# A nanobody against a DUF3168 protein

The starting design is a 118-residue nanobody modelled against a DUF3168 domain-containing protein from an unclassified member of the Acidithiobacillales. Every structure and binding outcome described here is computed, not measured.

Target sequence: MTLEEAIRGVLIASGAVGVRIEQRINPVGEAVDRELPAIVYERISGPHDYTSDGDAGHYVVRLQLTCLADNYDDAVGLALMVKTVLTSYVGQVENITIQHIAIDNELDLPIGRADNEQSMAFGRVLDIIVWHT

Starting binder sequence: QVQLVETGGGLVQAGGSLRLSCATSGFTLSRSITGWYRQAPGKERELVASINIYGNTNYADSVKGRFTISRDNAKNTISLEMNSLKPDDTAVYYCNILDVDDPDSNNWGQGTQVTVSS

Here is the predicted structure of the unmutated complex.
């Protein structure tokens, strides 16, 4: 199981987030229904991100979670619930032990996303850092 | 500049107890994920216990109920109380510090040997 799948499972199983989005947490670019609210996730990397620590067997991973809704306040509210669920989470999901999750950055998606059918969707983007084994 | 020194290892009979201590300097422990790992001969290093910056703990299933991790930020120490020791707990135990404000950081001590005789 990947870390992304573990994070997805934590969010779906949470009462606060899971009630709002049900199963609507998917990788960026996956063709799924367009019902809102929803979360899109993507592993991001930079010159200092590591997915392996060699001998130690622990990892530091950056993920981007985009919280989407049909109005601004609902996107912000979903993002707040996601932050609360993830930053309080410590535990094991199958073979992955999550030691800590921090919020690295938070920002709005630009208004008017590319296309006329989707121009009014609102998004709040969370960049998170996950320490896990 | 930074130091981690483990102490408290040794030889103990099965069912006995040991307390490991990690003296640290050059770290802000209140902003660090701290923990104990162990490595037996021919095996990969494994997490034994950790504390995140909020004080939340993880334990390996094999040690739950027997081991207790603690951290004293004022004294710059990380401790592992080990009770009801088993021969399978025999390993080199390492202290580890991960600074959440520097995600590339990863700091290990030299290790201390724990040997549990049957």
């Amino acid at each position: 199981m990947t870390l992304e799948e573990a994070i997805r499972g934590v969010l779906i199983a949470s009462g606060a987030v899971g009630v709002r989005i049900e199963q609507r947490i998917n990788p960026v670019g996956e063709a799924v229904d367009r019902e809102l609210p929803a979360i899109v996730y993507e592993r991001i990397s930079g010159p200092h991100d590591y997915t392996s620590d060699g001998d130690a067997g622990h990892y530091v991973v950056r993920l981007q979670l985009t919280c989407l809704a049909d109005n601004y306040d609902d996107a912000v509210g979903l993002a707040l619930m996601v932050k609360t669920v993830l930053t309080s989470y410590v535990g094991q999901v199958e073979n992955i032990t999550i030691q800590h999750i921090a919020i690295d950055n938070e920002l709005d998606l630009p208004i008017g996303r590319a296309d006329n059918e989707q121009s009014m969707a609102f998004g709040r983007v969370l960049d998170i850092i996950v320490w896990h084994t | 500049q930074v130091q981690l020194v483990e102490t408290g290892g040794g030889l103990v009979q099965a069912g006995g107890s040991l307390r490991l201590s990690c003296a640290t300097s050059g770290f802000t422990l209140s902003r660090s994920i701290t923990g104990w790992y162990r490595q037996a001969p021919g095996k990969e290093r494994e997490l034994v216990a950790s504390i995140n910056i909020y004080g939340n703990t993880n334990y390996a299933d094999s040690v739950k109920g027997r081991f207790t991790i603690s951290r004293d930020n004022a004294k710059n120490t990380i401790s592992l109380e080990m009770n009801s020791l088993k021969p399978d707990d025999t390993a080199v135990y390492y202290c580890n510090i991960l600074d959440v404000d520097d995600p590339d950081s990863n700091n290990w001590g030299q290790g201390t040997q724990v040997t549990v005789s049957s």

Residues are numbered sequentially along each chain, without an antibody numbering scheme.

The nanobody sits across the target strand that runs from T97 to A102. From CDR1, binder I33 lies against target H100 and W131. In CDR2, binder N52, I53 and Y54 gather around H100, while N56 meets target V90 and N58 meets target T97 and I98. In CDR3, binder L98, V100 and P103 cover W131, with L98 also reaching target H58. The framework joins in: binder Y37 hydrogen-bonds to target Q99, and binder L47 and W108 touch target T133 and A56, respectively.

Each round mutates the running best and is judged against it.

## The end of CDR2

Round 1 makes N58L. Binder N58 rests against target T97 and hydrogen-bonds to the backbone of target I98. When introduced into this binder, N58L is predicted to improve binding, and it is carried forward.

The leucine settles against target V90 and G91. Elsewhere, binder L47 loses contact with target T133, and binder P103 with target W131. A valine beside a glycine offers an accessible nonpolar patch, and covering it probably repays the lost hydrogen bond.

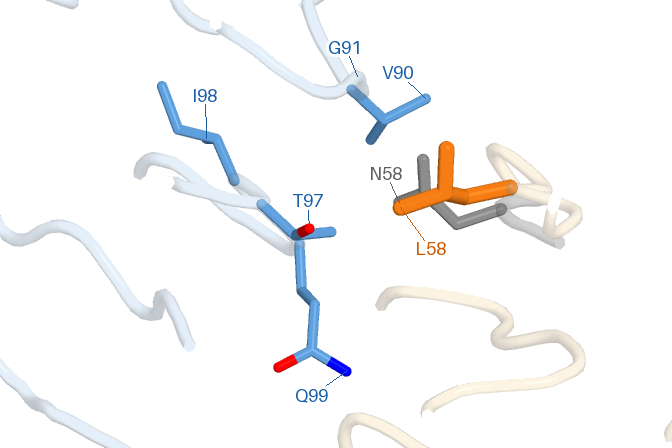
N58L beside target V90, G91, T97, I98 and Q99, with the old side chain gray, the new one orange and the target's residues blue. The close-ups each come from a single predicted structure, whose polar contacts are dashed; some don't hold up in repeat predictions, and the text doesn't count them.

## CDR3 and the target loops

Round 2 tries L98M. In the running best, binder L98 lies against target Y50 and H58. Once L98M is introduced, the binder is expected to be neither tighter nor weaker, so leucine stays.

Methionine touches target H58 and W131. Binder N106 gains a hydrogen bond to H58, while binder N52 loses one to the backbone of target Q99. One nonpolar side chain replaces another of similar size, and the gains and losses seem to cancel.

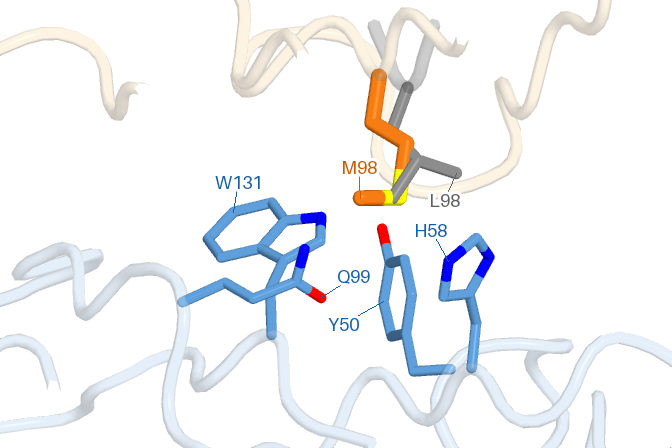
L98M with target Y50, H58, Q99 and W131.

Round 3 tests S105L, at a binder serine that only grazes target Y50. Following S105L, the binder is predicted to hold the target less tightly, and the mutation is dropped.

The leucine finds no lasting contact with the target. It may leave a greasy group exposed or disturb the loop, though the contacts do not settle the cause.

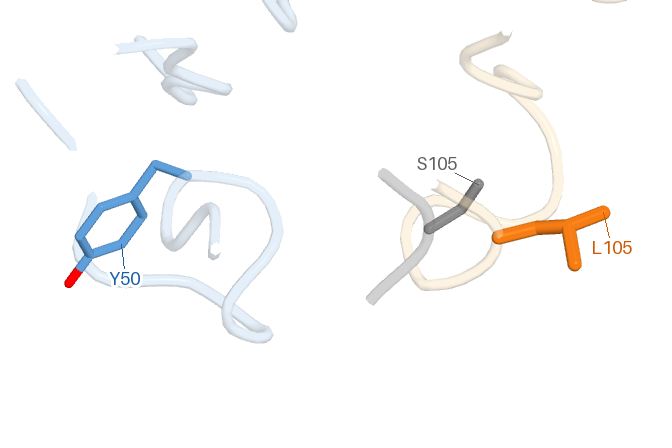
S105L near target Y50.

Round 4 replaces the same serine, at the fringe of target Y50, through S105D. This mutant is classed as neutral for predicted affinity, and serine remains.

Aspartate makes no stable contact either. Together, the two variants suggest a position that faces mostly solvent, where a small polar residue is more at home than a hydrophobic one.

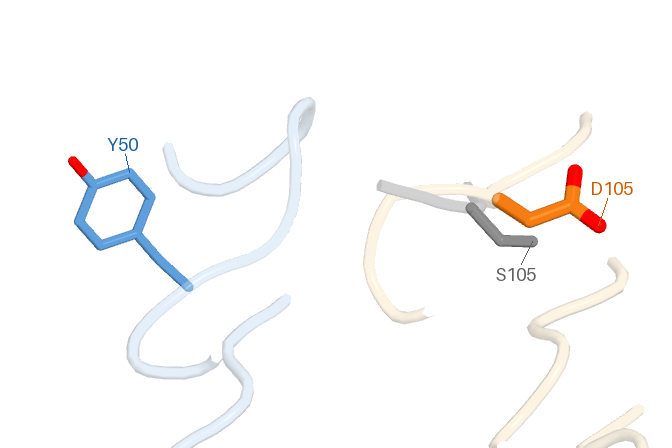
S105D near target Y50.

Round 5 makes P103A. Binder P103 hydrogen-bonds through its backbone to target Y50. Introduced into this binder, P103A has no appreciable effect on modelled binding and is not kept.

Alanine only brushes Y50. Neither that hydrogen bond nor the rigidity of the proline ring appears essential here.

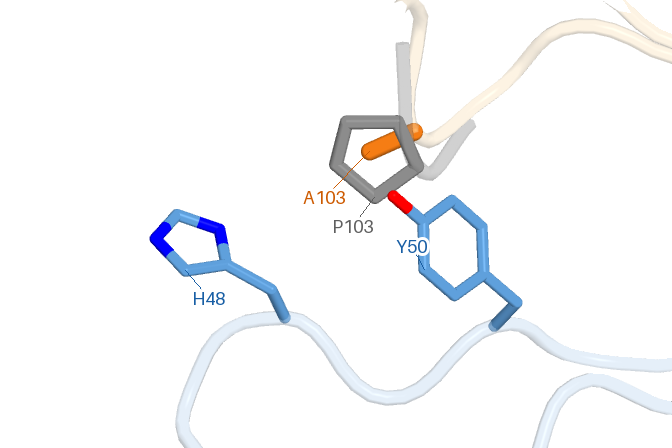
P103A with target H48 and Y50.

## CDR1 and CDR2 around target Q99 and H100

Round 6 tries S50T. Binder S50, in CDR2, makes marginal contact with target Q99. Once S50T is in place, the design becomes a weaker predicted binder, so serine is retained.

Threonine touches Q99 just as lightly, leaving the contacts with no explanation to offer. Its extra methyl group may crowd neighbouring residues.

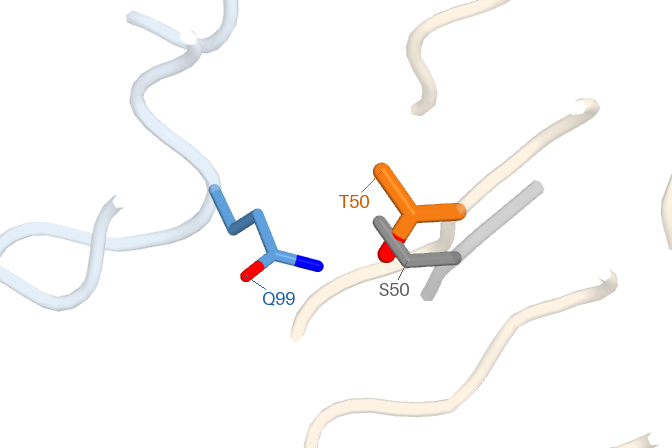
S50T beside target Q99.

Round 7 tests N52Q. Binder N52 hydrogen-bonds to the backbone of target Q99, and both lies against and hydrogen-bonds to target H100. Following N52Q, the binder is expected to bind far less tightly, and the mutation is discarded.

The variant cannot be placed on the target with confidence. Glutamine keeps the amide but extends it by one methylene group, which probably carries it past partners that asparagine reaches exactly.

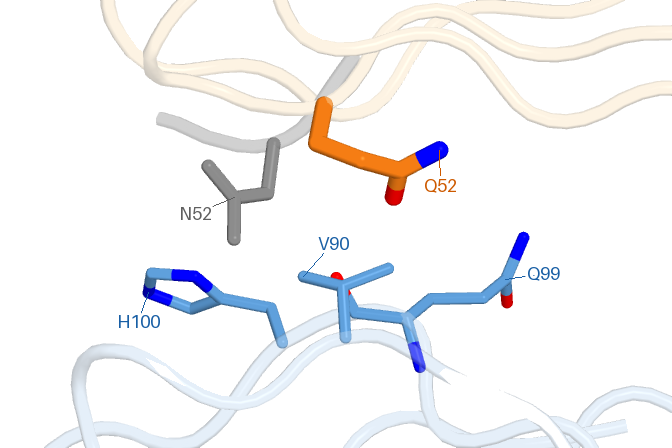
N52Q with target V90, Q99 and H100.

Round 8 makes N52M, replacing the same asparagine that links target Q99 and H100. The prediction classes this mutant as strongly affinity-reducing, and asparagine stays.

Again, no reliable binding pose emerges. Methionine is longer and lacks the amide, so it plausibly spoils both the fit and the hydrogen bonding.

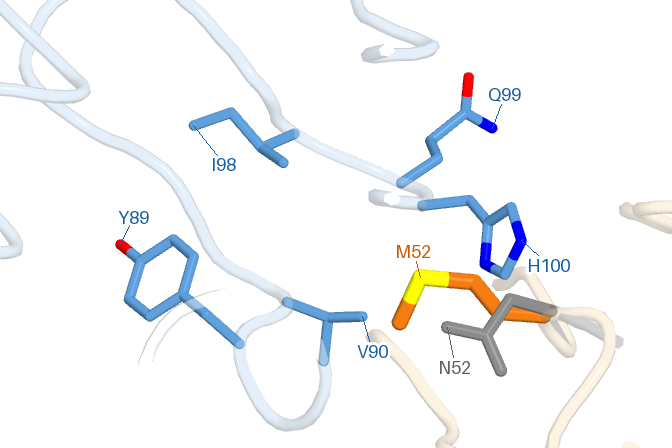
The N52M variant laid onto the earlier design's pose, with target Y89, V90, I98, Q99 and H100.

Round 9 tries I33A in CDR1, where binder I33 spans target H100 and W131. When introduced, I33A severely impairs predicted binding and is rejected.

Alanine still meets H100 but no longer reaches W131. Binder N52 loses its hydrogen bonds to target Q99 and H100, and binder V100 leaves W131. New contacts appear, from binder N52 to target V90, binder P103 to W131 and binder D104 to target H48, but they do not compensate. Isoleucine likely fills the space beside the two rings and helps hold its neighbours in register.

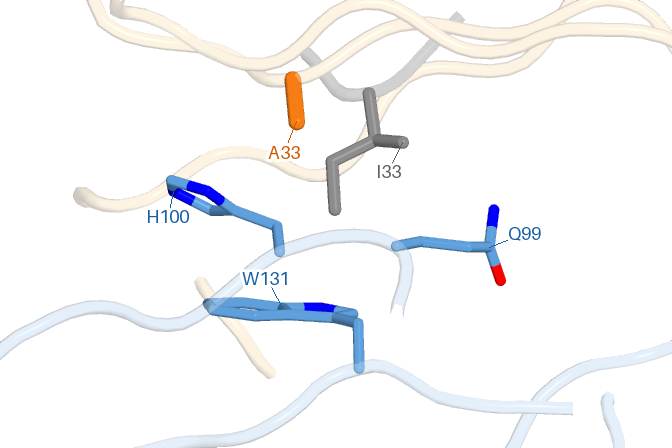
I33A with target Q99, H100 and W131.

Round 10 tests Y54H. Binder Y54 leans on target H100 and on T87, which lies in a helix. Once Y54H is introduced, the modelled binding is neither tighter nor weaker, and tyrosine remains.

The smaller ring only skims T87 and H100. Binder N52 loses its hydrogen bond to H100, while binder P103 gains contact with target W131. The position seems to tolerate a different ring, perhaps helped by adjustments elsewhere.

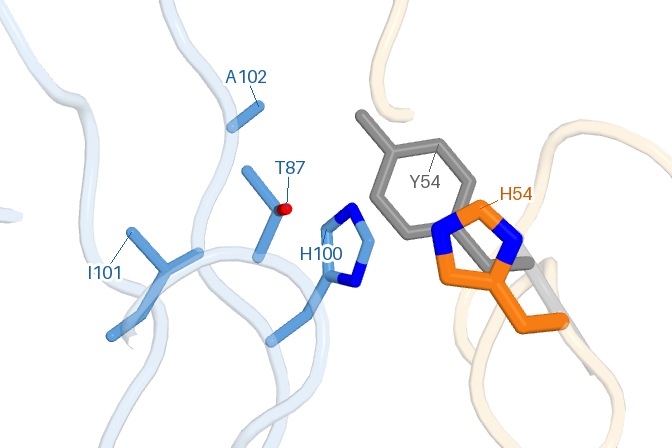
Y54H with target T87, H100, I101 and A102.

Round 11 makes I53S, at a binder isoleucine that sits against target H100. Following I53S, the binder is predicted to bind more tightly, and this variant becomes the running best.

Serine itself hardly reaches H100, but the surrounding contacts grow. Binder Y54 now hydrogen-bonds to the backbone of target I101, binder V100 meets H100, and binder P103 meets target W131. Removing a bulky, branched side chain probably lets the loops seat more closely. A residue can touch the target and still hinder the overall fit.

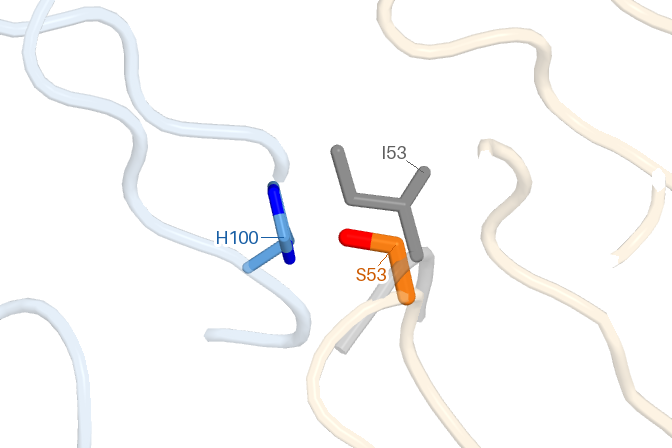
I53S beside target H100.

## CDR3 near target H58 and W131

Round 12 tries D99E. Binder D99 has only a glancing contact with target W131. The mutant is classed as affinity-neutral in the prediction and is not carried forward.

Glutamate remains just as peripheral. The charge is conserved, and the added length apparently finds no partner.

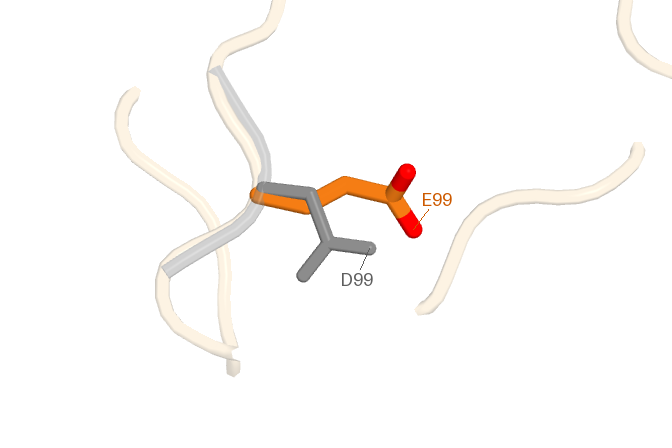
D99E, with no target residue close enough to be drawn.

Round 13 tests N96L at the base of CDR3, where binder N96 scarcely contacts target H58. Introduced into this binder, N96L is predicted to impair binding greatly, so asparagine is kept.

Leucine touches H58 no more than asparagine does, and the contacts do not account for the loss. The asparagine may support the shape of the loop or suit a polar environment within the binder.

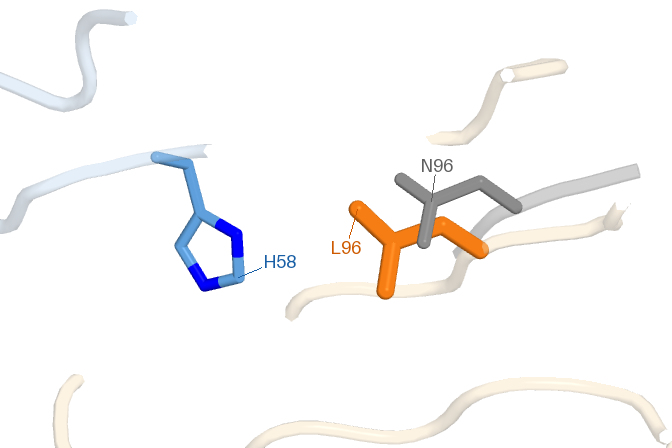
N96L near target H58.

Round 14 makes L98R. In the running best, binder L98 now rests against target H58 and W131. Once L98R is introduced, the design becomes a tighter predicted binder and takes over as the running best.

Arginine keeps contact with both rings and adds a hydrogen bond to target Q99. Its long aliphatic stem can stand in for leucine, while its guanidinium tip donates hydrogen bonds. That combination probably explains why it gains where methionine, which has no such tip, does not.

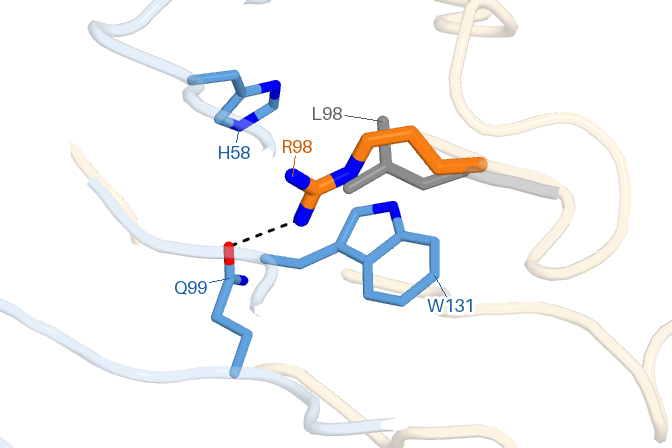
L98R with target H58, Q99 and W131.

## The face of target H100

Round 15 tries I33K, replacing the binder isoleucine that bridges target H100 and W131. Following I33K, the binder is expected to hold the target far less tightly, and isoleucine stays.

No dependable pose is found. Lysine probably brings a charge into a sheltered space with nothing to balance it. Taken with alanine, this suggests that the position needs both bulk and nonpolar character.

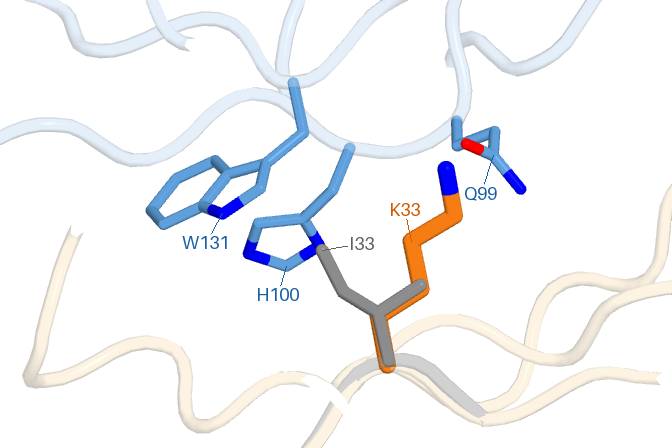
The I33K variant laid onto the earlier design's pose, with target Q99, H100 and W131.

Round 16 tests N52G, removing the binder side chain that hydrogen-bonds to target H100 and the Q99 backbone. This mutant is classed as strongly reducing predicted affinity and is discarded.

Glycine keeps only a faint contact with Q99, and binder Y54 loses its hydrogen bond to the backbone of target I101. Since glycine fares badly alongside glutamine and methionine, crowding cannot be the whole explanation. The site appears to need an amide at asparagine's reach.

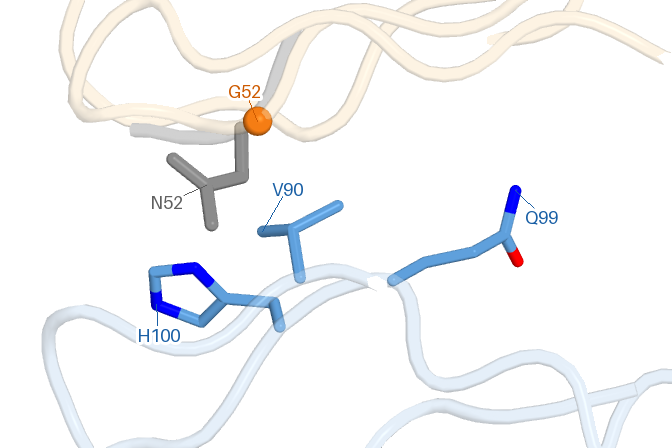
N52G with target V90, Q99 and H100.

## The interface as a whole

The best design overall carries I53S+N58L+L98R. Its predicted binding is far better than that of the starting design, and its interface is modelled with confidence.

Final binder sequence: QVQLVETGGGLVQAGGSLRLSCATSGFTLSRSITGWYRQAPGKERELVASINSYGNTLYADSVKGRFTISRDNAKNTISLEMNSLKPDDTAVYYCNIRDVDDPDSNNWGQGTQVTVSS

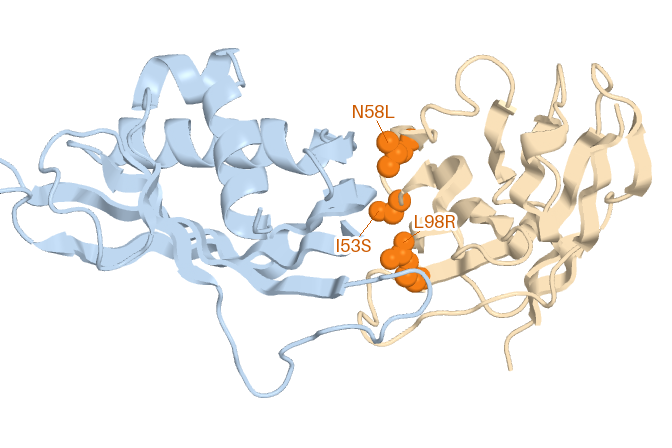
The whole final complex, with the target pale blue, the binder pale orange and the side chains that differ from the start as orange spheres.

The predictions favor a binder centred on target Q99, H100 and W131. At binder position 33, they favor a bulky nonpolar side chain, isoleucine, against the H100 and W131 rings, which binder V100 also covers. At 52, they favor asparagine, bonded to H100 and the Q99 backbone. A small serine at 53 seems to leave room for binder Y54 to reach the target I101 backbone. Leucine at 58 suits target V90, G91 and T97. Arginine at 98 combines contact with target H58 and W131 with a hydrogen bond to Q99, while framework Y37 bonds to both H58 and Q99.

The predictions disfavor shrinking or charging binder position 33, and lengthening or removing the side chain at 52. They also disfavor threonine at 50 and leucine at 96 or 105, although these binder positions have little contact with the target. Binder positions 54, 99 and 103 tolerate the replacements tried, as 105 tolerates aspartate, but none of these changes brings a predicted gain.